# Nanobody mutations against a putative thymidylate synthase

The target was a putative thymidylate synthase from Synechococcales.

Target sequence: MNQRLQAESLLRVFVRGQLASFYWGQFASSLIDLGLSSDESVDVRVETNASSTRLWLTPKRGSERYVAIVHFNGSKLVCVQ

Starting nanobody, numbered sequentially rather than by an antibody scheme: QVQLVESGGGLVQAGGSLRLSCAASGRTFSYSFMGWFRQAPGKERDIVAAISPTGRFTYYADSVKGRFTISRDNAKNTVYLQMNSLKPEDTAVYYCNAITFSDDDFDPYFSWGQGTQVTVSS

In silico complex, binder last:
């Protein structure tokens, strides 16, 4: 499985996990809190506050970086990848 | 869509145990986030426990931590709530809930069961 497909899969699962977590009360602060992990080929950062959560995946090889954002705009959740 | 049927409720003495089951129909169970909620008379429906599709993430309300365990068996399309050390304040109707996402978007579909009564006597 190539690096891009693996990253995109993790981003989708992250977004879905955060949507469910928000429905349960609040966004989760880490991949571990969502029961998720990444392999050692990727650096992971999660940034979360009350209205948004963001995941960065930075592969150690190459120049690509993958980002997903879930944001509550006051009426609905909005997702950007 | 997912249809949910709860079972395992009943009358039990304080300190006892019950195991609730929620049988799901539909192909999307393995992609669904599952939860247990409860509603006591005169109160709002509150989350009790939740579990991610793979089972790796669980959540518990503070009032049940250490006493209740949520689990799932994806081969059987079933989620469970093991309730130990039951107290009279655990008396409620318990509802199973599913949050399901389609592959093409992030709009969730919500499904609820009809509920199962748990009564804990002193």

All structures and outcomes here were predicted by computer, and none was measured.

## Trial 1: Position 33

The first mutation put tyrosine in place of Phe33, a CDR1 residue lying against the target's Arg16, Gly17, Ala20 and Trp24. Computed binding went up, and this variant became the current lead. Tyr33 kept those contacts and added a hydrogen bond to the Gly17 backbone. The hydroxyl probably supplied a polar anchor without disturbing the ring's fit.

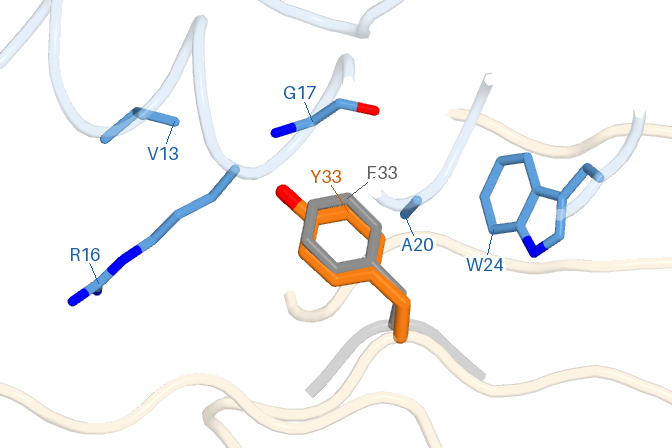
Tyrosine (new, orange) in place of Phe33 (old, gray), with the target in blue, including Arg16, Gly17, Ala20 and Trp24. Each close-up shows one of several predicted models, with close polar atoms joined by dashes; the description keeps to bonds found in a majority of the models.

## Trial 2: Position 101

In CDR3, valine was tried in place of Phe101, whose ring rested on the target's Arg16 and Leu19. Computed binding fell sharply. No reliable binding geometry emerged, but a short, branched side chain may have been unable to span the surface the ring had covered.

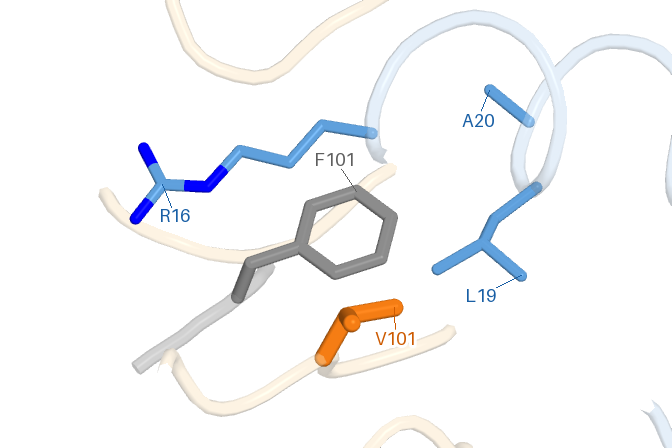
Valine in place of Phe101, near target Arg16, Leu19 and Ala20.

## Trial 3: Position 101

Next came glutamine in place of Phe101, at the same contact with target Arg16 and Leu19. This was computed to be unfavorable. Gln101 touched target Arg12 and hydrogen-bonded to Arg16, but left Leu19.

The nanobody also shifted. Among other changes, its Tyr31 gained a backbone hydrogen bond to Arg16 while Ser102 lost its own, and Tyr33 switched its bond from target Gly17 to Leu34. The new polar contacts apparently did not compensate for the aromatic packing.

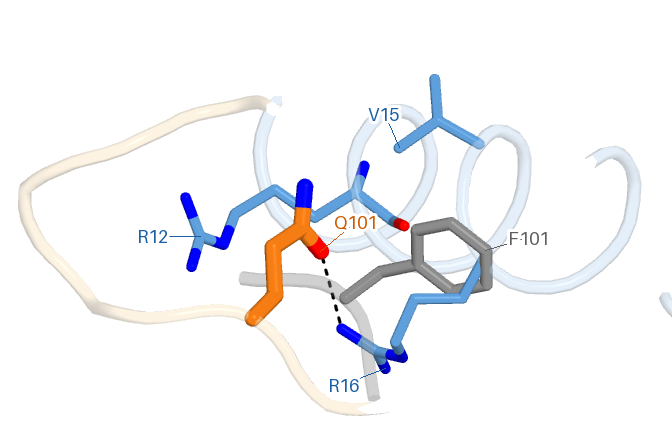
Glutamine in place of Phe101, with the old binder laid onto the new pose beside target Arg12, Val15 and Arg16.

## Trial 4: Position 33

Histidine went in place of Tyr33, which bonded to the target's Gly17 backbone and touched Arg16, Ala20 and Trp24. Computed binding went down. His33 retained only Ala20 and Trp24, and the nanobody's Phe106 lost contact with target Arg12. The smaller ring likely lacked the reach to fill this site.

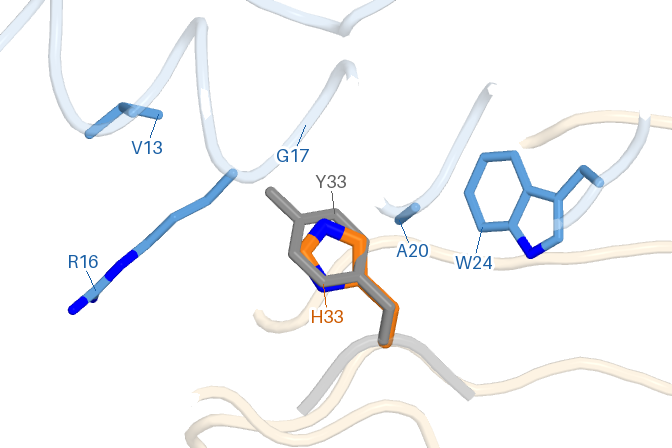
Histidine in place of Tyr33, near target Arg16, Gly17, Ala20 and Trp24.

## Trial 5: Positions 33 and 106

This trial combined leucine in place of Tyr33, the partner of target Gly17, with methionine in place of Phe106, a CDR3 residue touching target Arg12, Val15, Arg16, Leu19 and Cys79. The pair was computed to be strongly unfavorable, and the complex could not be modelled with confidence. Both replacements were hydrophobic, suggesting that hydrophobicity alone was insufficient at one or both sites.

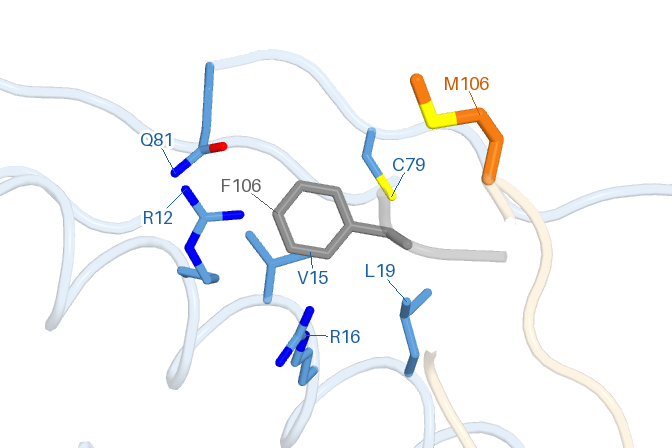
Methionine in place of Phe106, laid onto the earlier pose near target Arg12, Val15, Arg16, Leu19 and Cys79.

## Trial 6: Position 97

At the base of CDR3, isoleucine was put in place of Asn97, which only grazed the target's Tyr23. A large drop in computed binding followed, with no dependable placement of the nanobody. So faint a contact did not explain the loss, although Asn97 may have helped shape the loop.

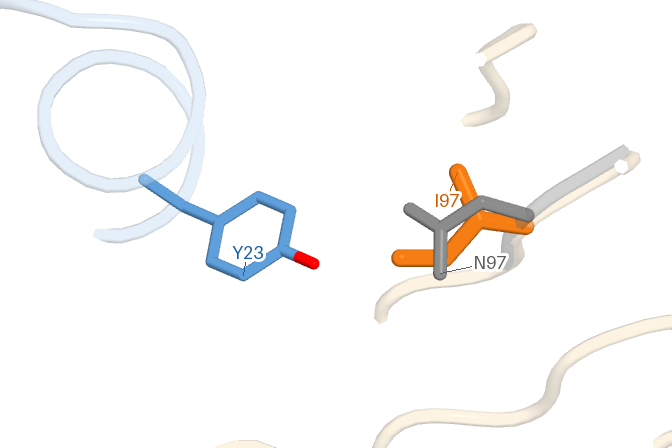
Isoleucine in place of Asn97, beside target Tyr23.

## Trial 7: Positions 33 and 106

Tryptophan in place of Tyr33 came with asparagine in place of Phe106. The old residues both touched target Arg16, with Tyr33 also bonding to Gly17 and Phe106 reaching Arg12 and Cys79. Relative to the current lead, computed binding declined.

Trp33 lost the Gly17 hydrogen bond and the Arg16 contact. Asn106 gave up Arg12 and Cys79, stayed against target Val15 and Leu19, and hydrogen-bonded to Arg16, as did the backbone of the nanobody's Asp105. Losing the tyrosine hydroxyl was a plausible cost, but the mutations' effects could not be separated.

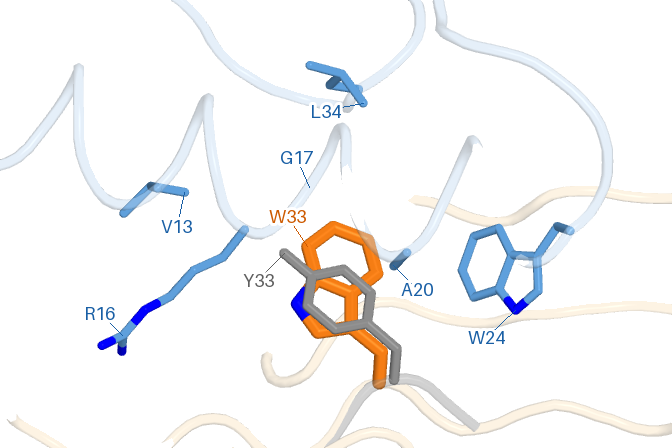
Tryptophan in place of Tyr33, near target Arg16, Gly17, Ala20 and Trp24.

## Trial 8: Position 33

Valine was introduced in place of Tyr33, facing the target's Arg16, Gly17, Ala20 and Trp24. Computed binding went down steeply, and the predicted arrangement was too uncertain to interpret. Valine offered neither ring nor hydroxyl, consistent with this site preferring both.

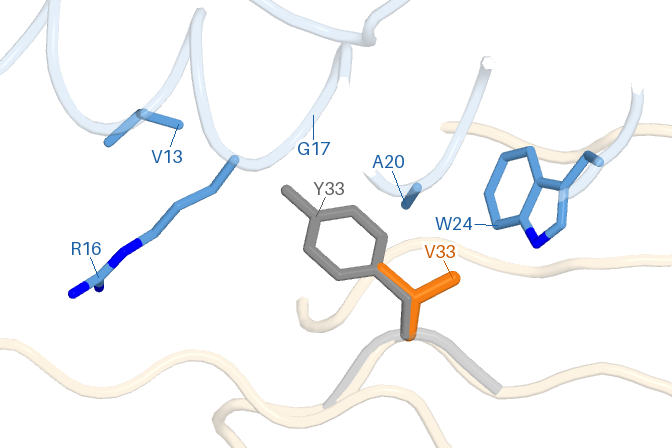
Valine in place of Tyr33, laid onto the earlier pose near target Arg16, Gly17, Ala20 and Trp24.

## Trial 9: Positions 59 and 101

Histidine went in place of Tyr59, a CDR2 contact with target Trp24, and arginine in place of Phe101, which covered target Arg16 and Leu19. Together they were computed to be highly unfavorable. No trustworthy pose was found. A positive charge beside Arg16 could have been repelled, though His59 may also have contributed.

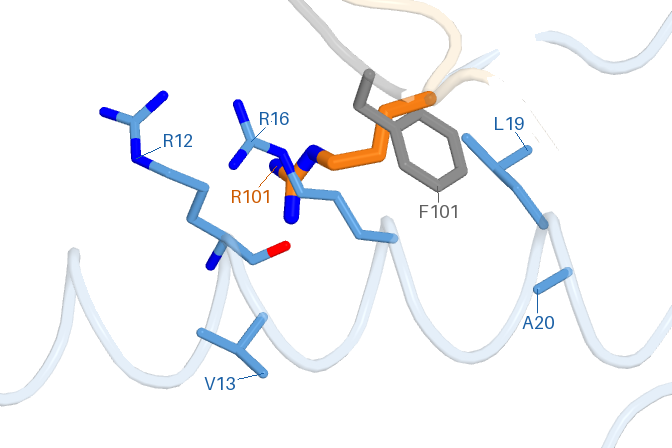
Arginine in place of Phe101, laid onto the earlier pose near target Arg12, Arg16 and Leu19.

## Trial 10: Positions 50 and 102

Phenylalanine was put in place of both Ala50, which touched target Trp24 from CDR2, and Ser102, whose backbone bonded to target Arg16 from CDR3. Computed binding decreased, and the new contacts could not be assigned reliably. Crowding was one possibility, since large rings had replaced small side chains close to the target.

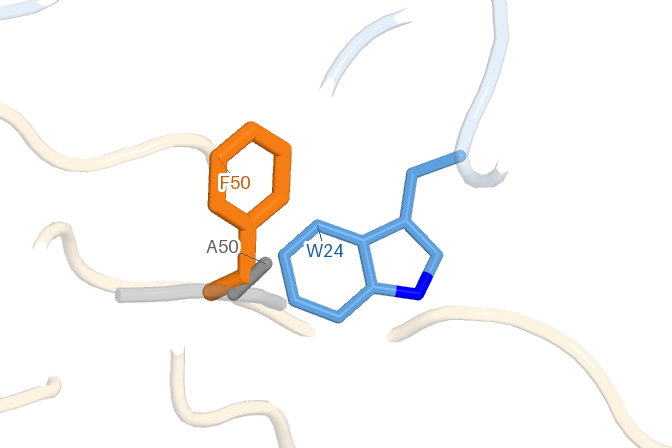
Phenylalanine in place of Ala50, beside target Trp24.

## Trial 11: Positions 57 and 59

CDR2 received tyrosine in place of Phe57, which lay against target Asp33 and Leu34, and arginine in place of Tyr59, which touched target Trp24. The combination was computed to be favorable, and both mutations joined Tyr33 in the current lead.

Tyr57 kept the old contacts, reached Trp24 and hydrogen-bonded to target Ser21. Arg59 lay along target Trp24 and Gln26 and bonded to the backbones of Ser21 and Gln26. Arginine's long stem can cover a ring while its tip donates hydrogen bonds, so the pair probably gained by adding polar anchors while preserving packing.

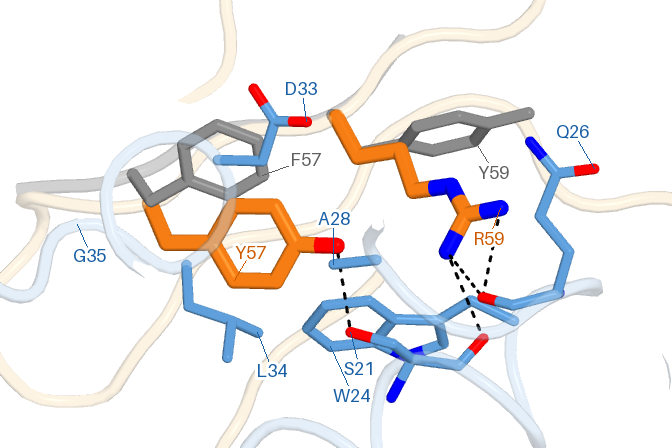
Tyrosine in place of Phe57 and arginine in place of Tyr59, near target Ser21, Trp24, Gln26, Asp33 and Leu34.

## Trial 12: Positions 99 and 106

In CDR3, tyrosine in place of Ile99 accompanied serine in place of Phe106. Ile99 had sat against target Ala20, Tyr23 and Trp24, and Phe106 against the patch around Val15 and Leu19. Computed binding dropped far below that of the current lead, without a credible pose. Tyrosine may have been too bulky, serine too small, or both.

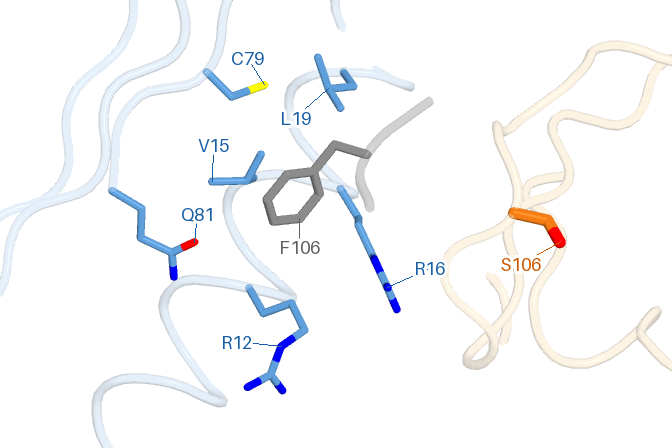
Serine in place of Phe106, laid onto the earlier pose near target Val15, Arg16, Leu19 and Cys79.

## Trial 13: Positions 56 and 101

Serine was tried in place of Arg56, a CDR2 residue bonded to the target's Gly35 backbone, along with glutamate in place of Phe101, the ring on target Arg16 and Leu19. The result was a large fall in computed binding and an uncertain geometry. Glutamate could in principle pair with Arg16, but any such attraction seemingly failed to offset what the mutations removed.

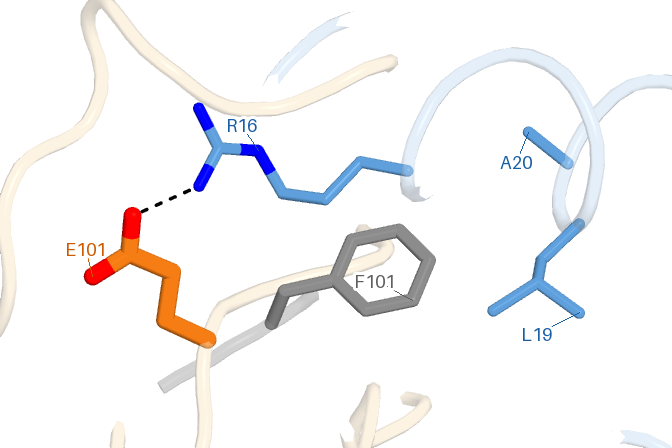
Glutamate in place of Phe101, near target Arg16, Leu19 and Ala20.

## Trial 14: Positions 105 and 106

This trial put serine in place of Asp105, which only brushed target Arg16, and asparagine in place of Phe106, which touched target Arg12, Val15, Arg16, Leu19 and Cys79. Computed binding rose, so the current lead took on both mutations.

Ser105 bonded to Arg16 through its backbone. Asn106 also hydrogen-bonded to Arg16 and kept Val15 and Leu19, while releasing Arg12 and Cys79. Polar contacts around the arginine may have outweighed the lost packing. Asn106 had also appeared in the unfavorable seventh trial, so the accompanying changes evidently mattered.

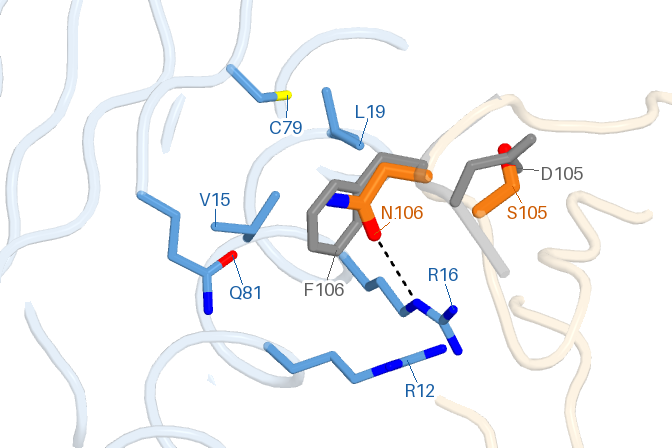
Serine in place of Asp105 and asparagine in place of Phe106, near target Arg12, Val15, Arg16 and Leu19.

## Trial 15: Positions 33 and 51

Phenylalanine returned in place of Tyr33, the hydrogen-bond partner of target Gly17, with tryptophan in place of Ile51, a CDR2 residue in marginal contact with target Trp24. This was computed to be very unfavorable.

Phe33 preserved the packing but not the bond, and Trp51 still hardly reached Trp24. The nanobody's Tyr57 lost target Ser21, and its Arg59 came off Trp24. New contacts, including hydrogen bonds from its Thr54 to target Gly35 and Asn97 to Trp24, did not compensate. Besides the missing hydroxyl, the bulky tryptophan may have distorted CDR2.

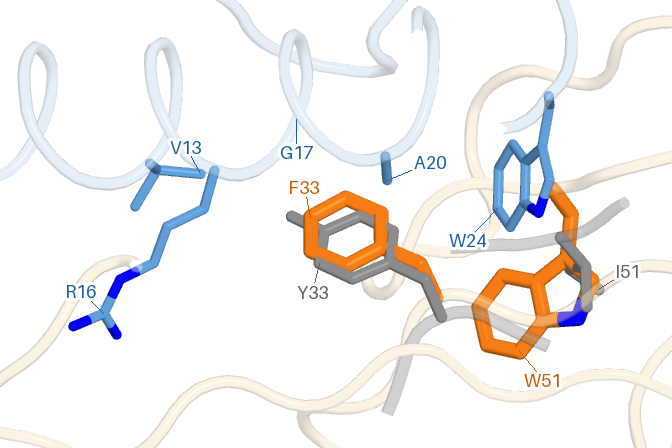
Phenylalanine in place of Tyr33 and tryptophan in place of Ile51, with target Arg16, Gly17, Ala20 and Trp24.

## Trial 16: Positions 33 and 110

Phenylalanine in place of Tyr33, beside target Gly17, was now paired with leucine in place of Phe110, a CDR3 contact with target Tyr23. Computed binding went down markedly. Leu110 still touched Tyr23, but the Gly17 hydrogen bond disappeared, and the nanobody's Tyr57 again lost target Ser21. That repetition hinted that Tyr33 helped position Tyr57, although a cost from Leu110 could not be excluded.

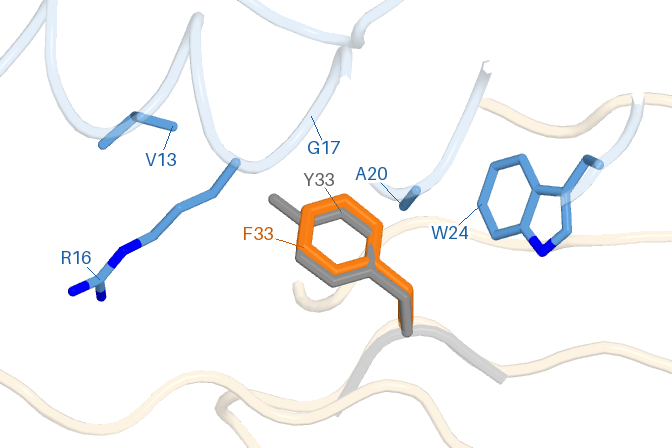
Phenylalanine in place of Tyr33, near target Arg16, Gly17, Ala20 and Trp24.

## Trial 17: Position 102

Glycine went in place of Ser102, whose backbone hydrogen-bonded to target Arg16. Computed binding was essentially unchanged, and the current lead kept serine. Gly102 made the same bond, suggesting that the serine side chain contributed little.

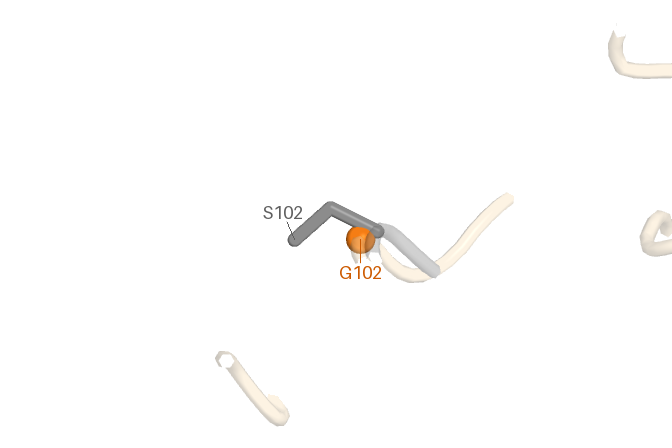
Glycine in place of Ser102, with no target residue close enough to be drawn.

## Trial 18: Positions 33 and 101

Tryptophan in place of Tyr33, which bonded to target Gly17, was combined with glycine in place of Phe101, which covered target Arg16 and Leu19. Computed binding fell a long way, leaving no convincing model of the complex. Either mutation could have been responsible, as each removed a side chain favored in earlier single-mutation trials.

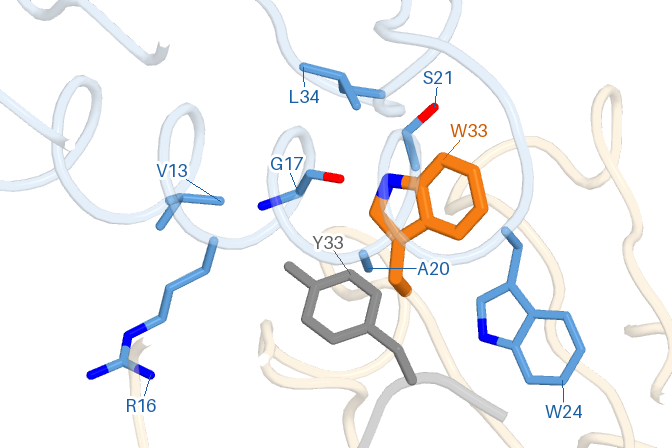
Tryptophan in place of Tyr33, near target Arg16, Gly17, Ala20, Ser21 and Trp24.

## The final design and what the target prefers

The best design came from trial 14 and carried Tyr33, Tyr57, Arg59, Ser105 and Asn106. Its computed binding was far above that of the starting nanobody, although its interface was predicted with only moderate confidence.

Final sequence: QVQLVESGGGLVQAGGSLRLSCAASGRTFSYSYMGWFRQAPGKERDIVAAISPTGRYTRYADSVKGRFTISRDNAKNTVYLQMNSLKPEDTAVYYCNAITFSDDSNDPYFSWGQGTQVTVSS

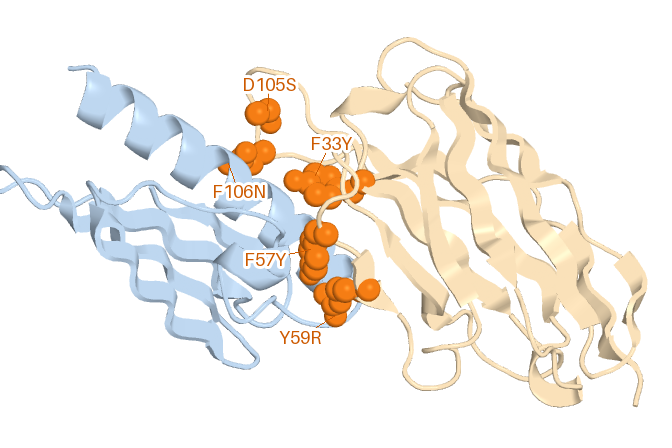
The final complex, with the target pale blue, the nanobody pale orange and side chains differing from the start as orange spheres.

The predictions favored a binder that covered the target's helical surface from Arg12 to Trp24 with both packing and hydrogen bonds. The clearest preferences were tyrosine at binder position 33, bonding to the target's Gly17 backbone, and phenylalanine at 101, covering target Arg16 and Leu19. Binder Tyr57 and Arg59 were favored as a pair around target Ser21, Trp24 and Gln26, as were the small polar Ser105 and Asn106 beside Arg16. Binder Ile99 and Phe110 supplied hydrophobic contact with target Tyr23, while position 102 seemed to need mainly its backbone.

The predictions argued against other side chains at binder position 33, small or polar ones at 101, and isoleucine at 97. Extra bulk at 50, 51 or 99 also looked risky, though it was tested only alongside other mutations.